# Substitutions in a minibinder against UPF0178 protein VN12_16755

The starting design was an 82-residue minibinder modelled with two helices lying against a mostly helical patch of the bacterial UPF0178 protein VN12_16755. All structures and binding effects here were computed, and would need confirming by experiment.

Target sequence: MNDDTSNTPLQESIAFTIWVDADAAPREVKEIVFRASKRLGLPVRLVANQSIFAPPSGGRVQSIAVASGANMADRYIVDHACPGDLVITADIPLASQLVDREILVLDPRGLILDANNVRSRLAARDLLDAARGAGMEVSGPSPYSAQDKTAFASALDRILTKAMRKKS

Starting design: NLSDELVPLEAYMAQVLRANKDDPDIRELLNQFIYNIDRFEKYAKAPDGSEYNYRMAKKYLKKAEKIVKKAGKLDAKLAAQR

In silico complex, binder last:
Amino acid sequence: MNDDTSNTPLQESIAFTIWVDADAAPREVKEIVFRASKRLGLPVRLVANQSIFAPPSGGRVQSIAVASGANMADRYIVDHACPGDLVITADIPLASQLVDREILVLDPRGLILDANNVRSRLAARDLLDAARGAGMEVSGPSPYSAQDKTAFASALDRILTKAMRKKS
Amino acid sequence: NLSDELVPLEAYMAQVLRANKDDPDIRELLNQFIYNIDRFEKYAKAPDGSEYNYRMAKKYLKKAEKIVKKAGKLDAKLAAQR
């Protein structure tokens, strides 16, 4: 009786939502998240200032379009993500608001952000801002690589495996 | 833990740069510092328990510390010339 129902992801309570800061997320990151969502039955919310393509899923994967403006996607995620959720973002100020609330943060290159490393990441951004203010050429991020994709997929799998074990 | 040690180094380098924004030697030290922080972060995101990645992260942190010391000495020299 319980064997058929207790092991299905859709009949178990949904443990958490995956939020994607989709304006800056590489295509490869979104594809990995969509596959994990399909495999595990986990809801995904793609937050951006425009609608983002989401594969058909019966509502499991949703695109959420927010108003144009600085930090509107960040505001939406902060307002709606709950403890235990996962947020995928490269935005360090957003990550710093989330790590204090038991919300997991994973960056697109596979870095898990937490209270231990977020302060250094903020300091690094201030340093780069100072460099730009001094007129130095500061390169943007390196191109997204196969190594980054592998690191992201591996970190995501570890997070999701651990989270699904805590459920039920 | 290792990431917390970067915070004062990054803050100090920003201070030194703002005080000496046109000095080419300060700007070169900043470029070297940024490179070593990037290498540090590469190894700091390694899997839990990896001794190799911890040692590499610590290696690049030490290189960043050396650059900060050089920048501090140069900043003091430049300040004395004013």

The binder's first helix ran from target Asn117 to Met136, with binder Asp4 and Arg18 forming salt bridges to target Arg119 and Asp126, respectively. Its second helix ran back across target Leu127 and Leu128 toward Arg121 and Leu111. Each variant was built on the best design so far, and substitutions were carried forward only where stated.

## 1. p.Arg27Asp

Binder Arg27, in the second helix, hydrogen-bonded to the backbone of target Ala134 and rested against Met136. The model's output for p.Arg27Asp was impaired binding. The variant could not be placed reliably on the target. Aspartate is short and cannot donate that hydrogen bond, which may explain the loss.

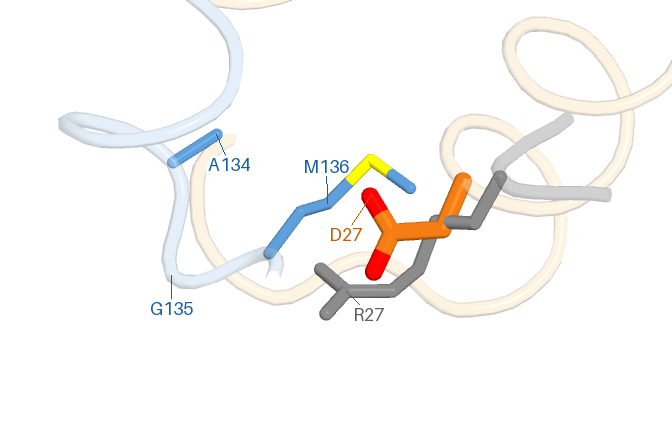
Binder p.Arg27Asp beside target Ala134, Gly135 and Met136, with the old side chain gray, the new one orange and target residues blue. Here and below, any dashes link polar atoms that lie close in one sampled model; the description keeps to bonds found in a majority of the models.

## 2. p.Phe33Trp

Binder Phe33, in the second helix, lay against target Leu127. p.Phe33Trp yielded a binder predicted to grip less firmly than the best design so far. Its binding geometry was uncertain, but the larger indole may not have fitted the space that held a phenyl ring.

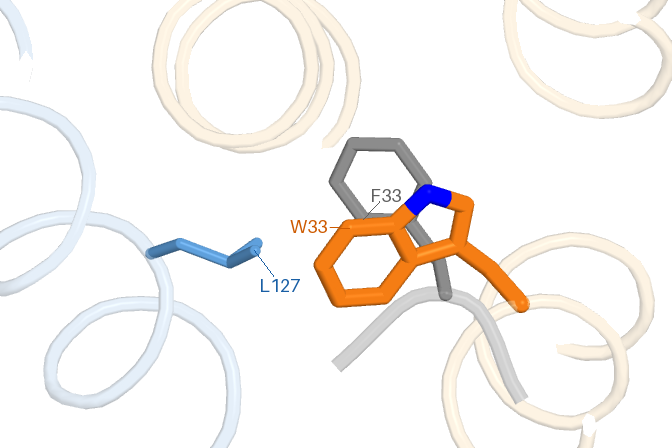
Binder p.Phe33Trp beside target Leu127.

## 3. p.Lys21Leu

Binder Lys21, in the loop between the helices, leaned on target Ala134. With p.Lys21Leu, modelling suggested that binding was likely to be poorer. No dependable arrangement emerged, so the contacts offered no explanation.

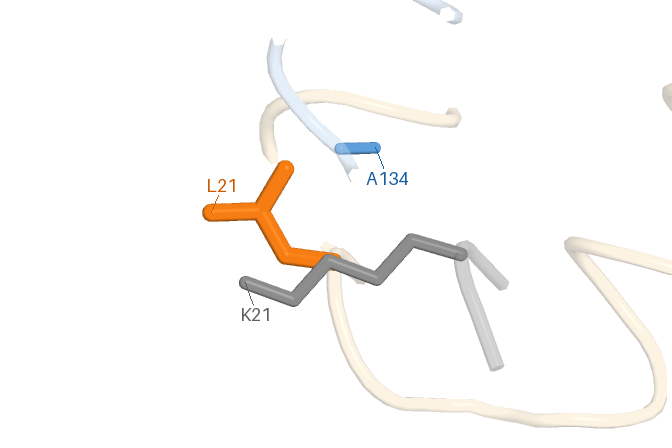
Binder p.Lys21Leu near target Ala134.

## 4. p.Glu10Asn, p.Met13Gln and p.Arg27Tyr

In the binder's first helix, Glu10 lay against target Ala123 and Ala124, and Met13 grazed target Leu127. Binder Arg27 engaged target Ala134 and Met136. With all three substituted, predicted binding went down. The modelled complex was unreliable, and this variant alone could not apportion the loss.

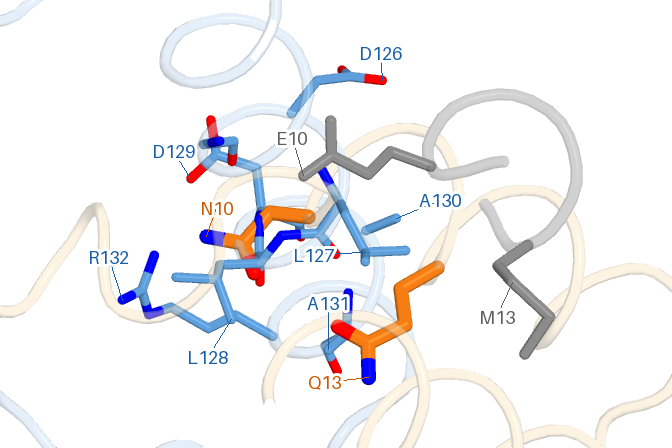
Binder p.Glu10Asn and p.Met13Gln, overlaid on the earlier design's pose, near target Arg125 through Arg132.

## 5. p.Ser3Thr, p.Arg18Phe and p.Leu30Trp

In the binder's first helix, Ser3 touched target Asn117, and Arg18 met target Asp126 and Ala130. In its second, Leu30 nestled among target Leu127, Ala131 and Met136. This form was predicted to perform worse than the best design so far. Its placement was unresolved. Tryptophan may have crowded the leucine's site, although that substitution was not isolated.

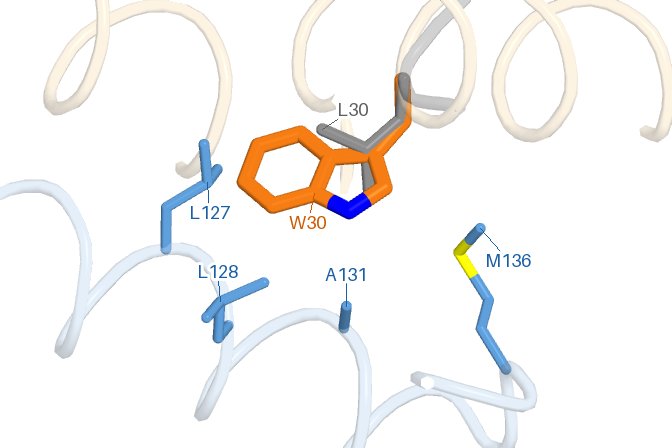
Binder p.Leu30Trp, overlaid on the earlier design's pose, with target Leu127, Leu128, Ala131 and Met136.

## 6. p.Arg27Tyr

Binder Arg27, the hydrogen-bond donor to the backbone of target Ala134, was now changed to tyrosine on its own. The model reported impaired binding. It gave no trustworthy docking. Since both a small acid and a large aromatic fared worse here, arginine's flexible reach and donor groups probably suited the backbone at the end of this target helix.

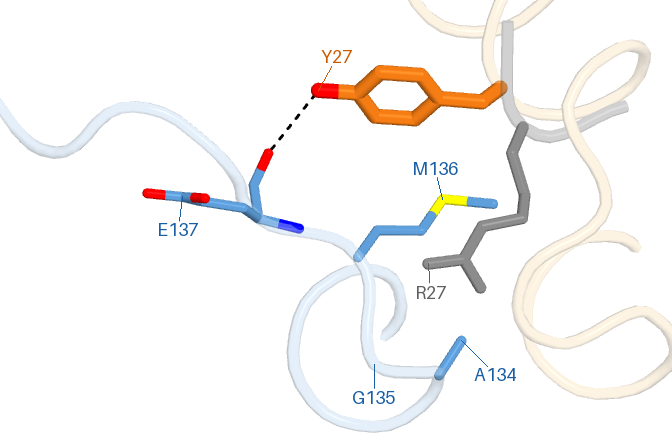
Binder p.Arg27Tyr with target Ala134, Gly135, Met136 and Glu137.

## 7. p.Glu10Pro

Binder Glu10 faced target Ala123 and Ala124. p.Glu10Pro gave a binder expected to hold about as firmly as the best design so far. Proline kept both contacts, and binder Met13 settled against target Leu127. Binder Asp4 and Val7 lost their contacts with target Arg119, as did binder Leu17 with target Ala134. The glutamate's charge seemed dispensable, though proline brought no net advantage.

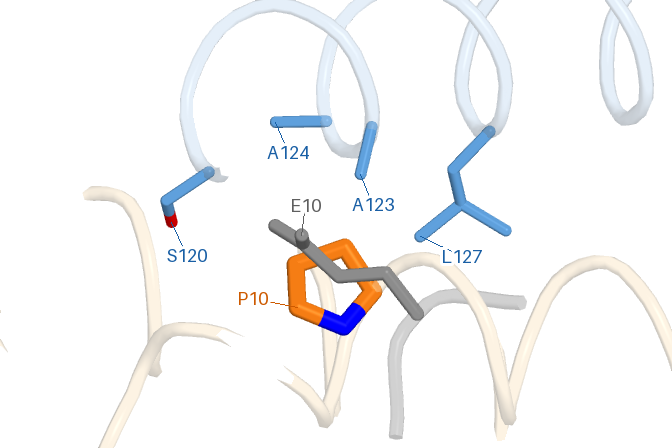
Binder p.Glu10Pro opposite target Ser120, Ala123, Ala124 and Leu127.

## 8. p.Arg18Phe

Binder Arg18 paired with target Asp126 and lay over Ala130. With p.Arg18Phe alone, binding was expected to be poorer. The variant had no well-defined position on the target. A rigid, hydrophobic ring may have been ill suited to a site beside an aspartate.

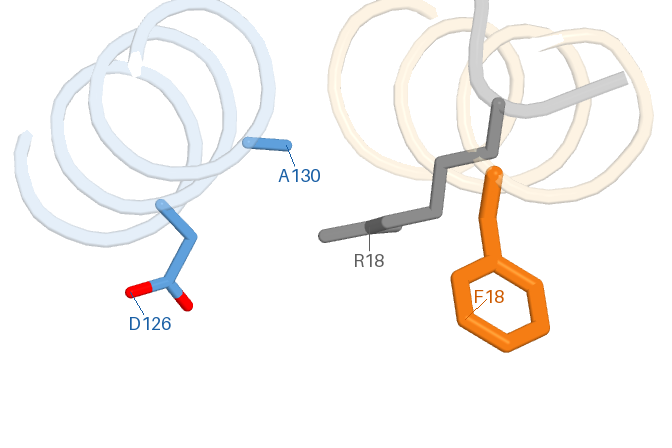
Binder p.Arg18Phe near target Asp126 and Ala130.

## 9. p.Ser3Tyr

Binder Ser3, near the start of the first helix, contacted only target Asn117. For p.Ser3Tyr, predicted binding went up sharply. Tyrosine kept that contact and also reached target Ser120, probably covering surface that serine was too small to span. The substitution was carried forward.

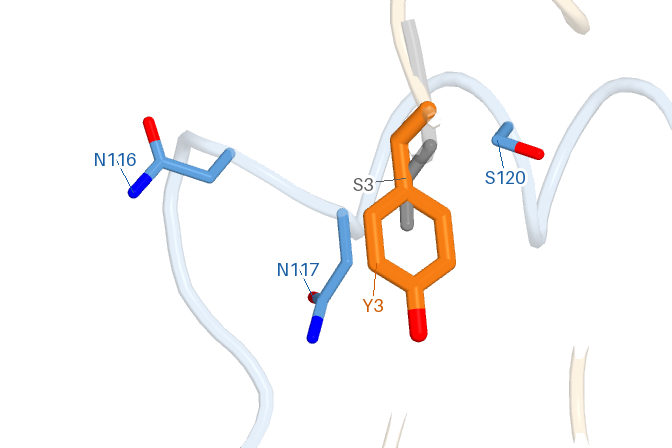
Binder p.Ser3Tyr with target Asn116, Asn117 and Ser120.

## 10. p.Asn1Ile

Asn1, at the binder's amino terminus, only brushed target Asn116. The p.Asn1Ile form was computed to perform far worse than the best design so far, which now carried Tyr3. Isoleucine made the same glancing contact, leaving the large drop unexplained.

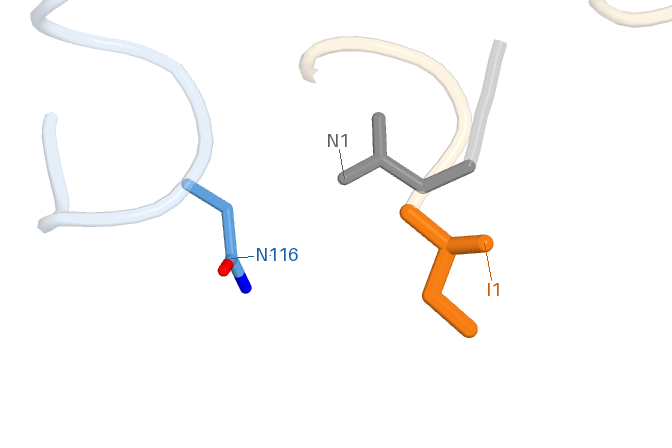
Binder p.Asn1Ile beside target Asn116.

## 11. p.Asn1Tyr

Binder Asn1, with its faint contact to target Asn116, was next replaced by tyrosine. The model's output was greatly impaired binding. The ring did settle against target Asn116, so the contacts did not account for this. Both replacements may have removed some benefit of a small polar residue just ahead of the helix.

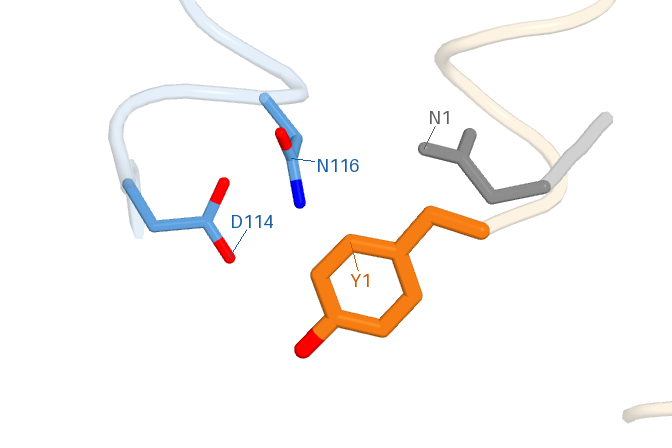
Binder p.Asn1Tyr near target Asp114 and Asn116.

## 12. p.Arg18Lys

Binder Arg18 still formed its salt bridge to target Asp126 and rested on Ala130. p.Arg18Lys yielded a binder predicted to grip about as firmly as the best design so far. Lysine lost the bridge and only skimmed target Ala130, suggesting that the charge pair contributed little.

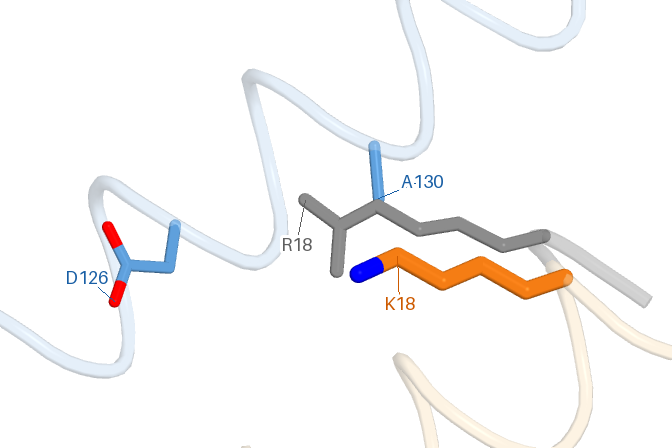
Binder p.Arg18Lys with target Asp126 and Ala130.

## 13. p.Glu10Trp

In the Tyr3 design, binder Glu10 hydrogen-bonded to target Ser120 as well as touching Ala123 and Ala124. With p.Glu10Trp, binding was predicted to be far poorer.

Tryptophan retained those interactions and added packing against target Ser120 and Leu127, while binder Tyr3 reached target Asn116. However, binder Leu30 lost target Ala131, and binder Pro47 lost target Arg158. The bulky ring may have shifted the binder, gaining local contact at the expense of the wider fit.

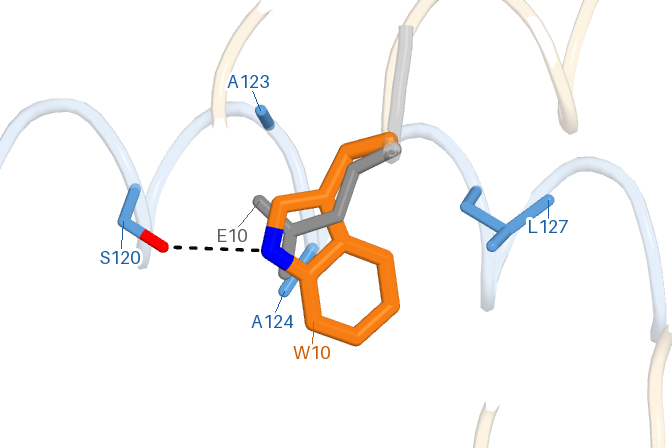
Binder p.Glu10Trp opposite target Ser120, Ala123, Ala124 and Leu127.

## 14. p.Arg18Glu

This substitution reversed the charge of binder Arg18, beside target Asp126 and Ala130. Computed binding stayed about level. Glutamate made no lasting target contact, while binder Met13 gained target Leu127 and binder Leu30 lost target Ala131. The salt bridge again looked dispensable. Phenylalanine's earlier penalty may therefore have reflected its hydrophobic ring, although it was tried before Tyr3 was present.

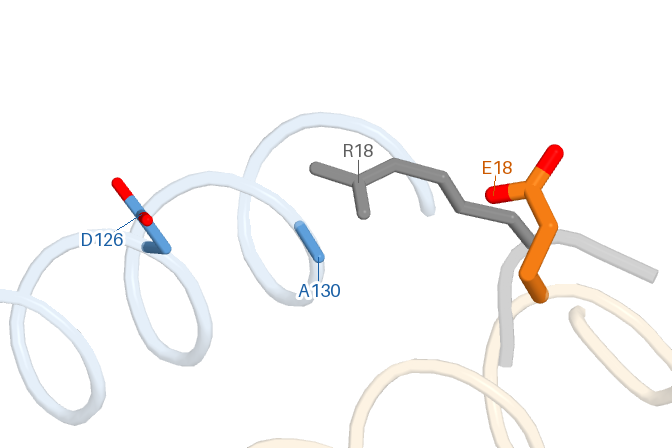
Binder p.Arg18Glu near target Asp126 and Ala130.

## 15. p.Gln15Ala, p.Ile37Met and p.Glu41Tyr

Binder Gln15, in the first helix, had no persistent target contact. In the second, binder Ile37 grazed target Ala124 and Leu127, and binder Glu41 formed a salt bridge with target Arg121. This form was predicted to perform better than the best design so far, and all three substitutions were carried forward.

Binder Ala15 stayed off the interface, while Met37 fitted against target Ala124, Leu127 and Leu128. Binder Tyr41 lay across target Ser120, Arg121 and Ala124, hydrogen-bonding to the serine's backbone and side chain. Binder Tyr3 also gained target Asn116. The hydrogen bond from binder Glu10 to target Ser120 disappeared, as did the packing of binder Lys45 and Pro47 against target Leu111 and Arg158, respectively.

Flexible methionine and the tyrosine ring plausibly filled the interface more completely, but no single substitution could be credited.

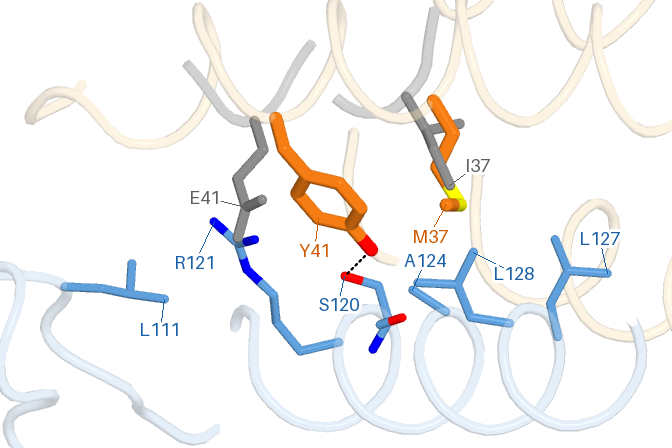
Binder p.Glu41Tyr and p.Ile37Met with target Leu111, Ser120, Arg121, Ala124, Leu127 and Leu128.

## 16. p.Lys21Pro

Binder Lys21 still rested on target Ala134 from the connecting loop. For p.Lys21Pro, the model returned essentially unaltered binding. Proline made only marginal contact with that alanine, so close packing seemed unnecessary here. The contrast with leucine might reflect loop shape or the different parent design.

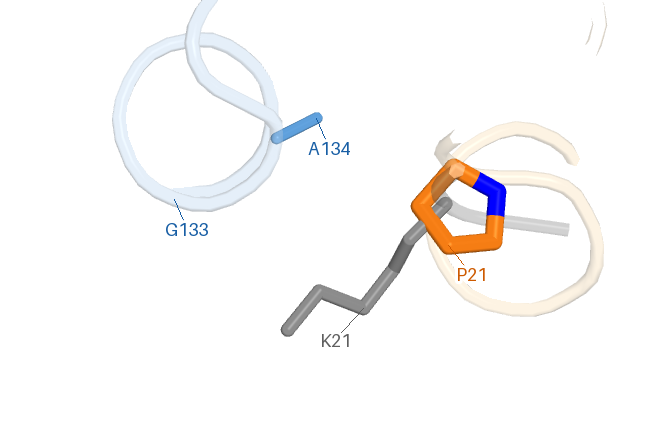
Binder p.Lys21Pro beside target Gly133 and Ala134.

## 17. p.Lys45Glu

Binder Lys45, in the second helix, by now only skirted target Leu111 and Arg121. p.Lys45Glu yielded a binder predicted to grip more firmly than the best design so far, and it was kept. Glutamate lay against target Leu111, hydrogen-bonded to Asn117 and formed a salt bridge with Arg121. The reversal probably replaced repulsion with attraction, giving the target arginine an acidic partner again after the loss of binder Glu41.

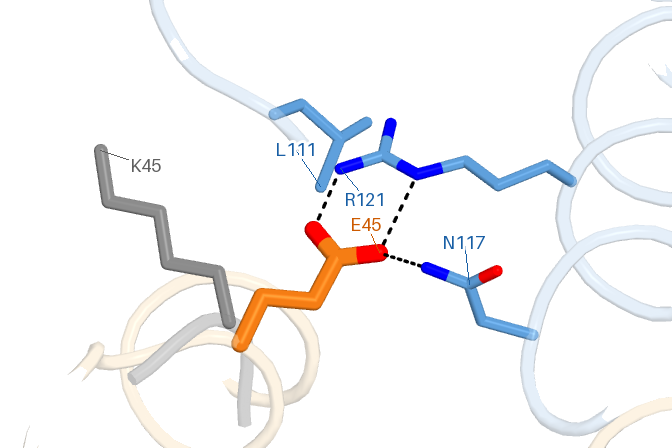
Binder p.Lys45Glu with target Leu111, Asn117 and Arg121.

## The final design and what the target favors

Variant 17 was the best overall, with a confidently modelled interface and far better predicted binding than the start. It carried p.Ser3Tyr, p.Gln15Ala, p.Ile37Met, p.Glu41Tyr and p.Lys45Glu.

Final design: NLYDELVPLEAYMAAVLRANKDDPDIRELLNQFIYNMDRFYKYAEAPDGSEYNYRMAKKYLKKAEKIVKKAGKLDAKLAAQR

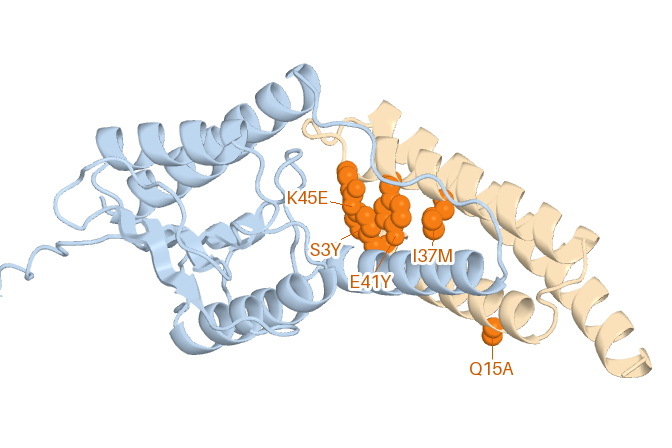
The whole final complex, with the target pale blue, the binder pale orange and side chains that differ from the start as orange spheres.

The predictions favored a hydrophobic center with polar anchors at either end. Binder Ala14, Leu17, Leu30, Phe33, Ile34 and Met37 covered the target's nonpolar strip from Ala124 to Met136. At one end, binder Arg27 reached the backbone of target Ala134 and was preferred to both replacements. At the other, the predictions favored tyrosine at binder position 3, over target Asn117 and Ser120, and an acid at position 45, facing target Arg121. Binder Met37 and Tyr41 were supported only as a set with Ala15.

Binder position 18 accepted long side chains of either charge, and positions 10 and 21 tolerated proline. The predictions argued against tryptophan at 10 or 33, phenylalanine at 18, leucine at 21, and isoleucine or tyrosine at 1. Larger side chains were favored only at particular sites, and extra local contact did not by itself mean better predicted binding.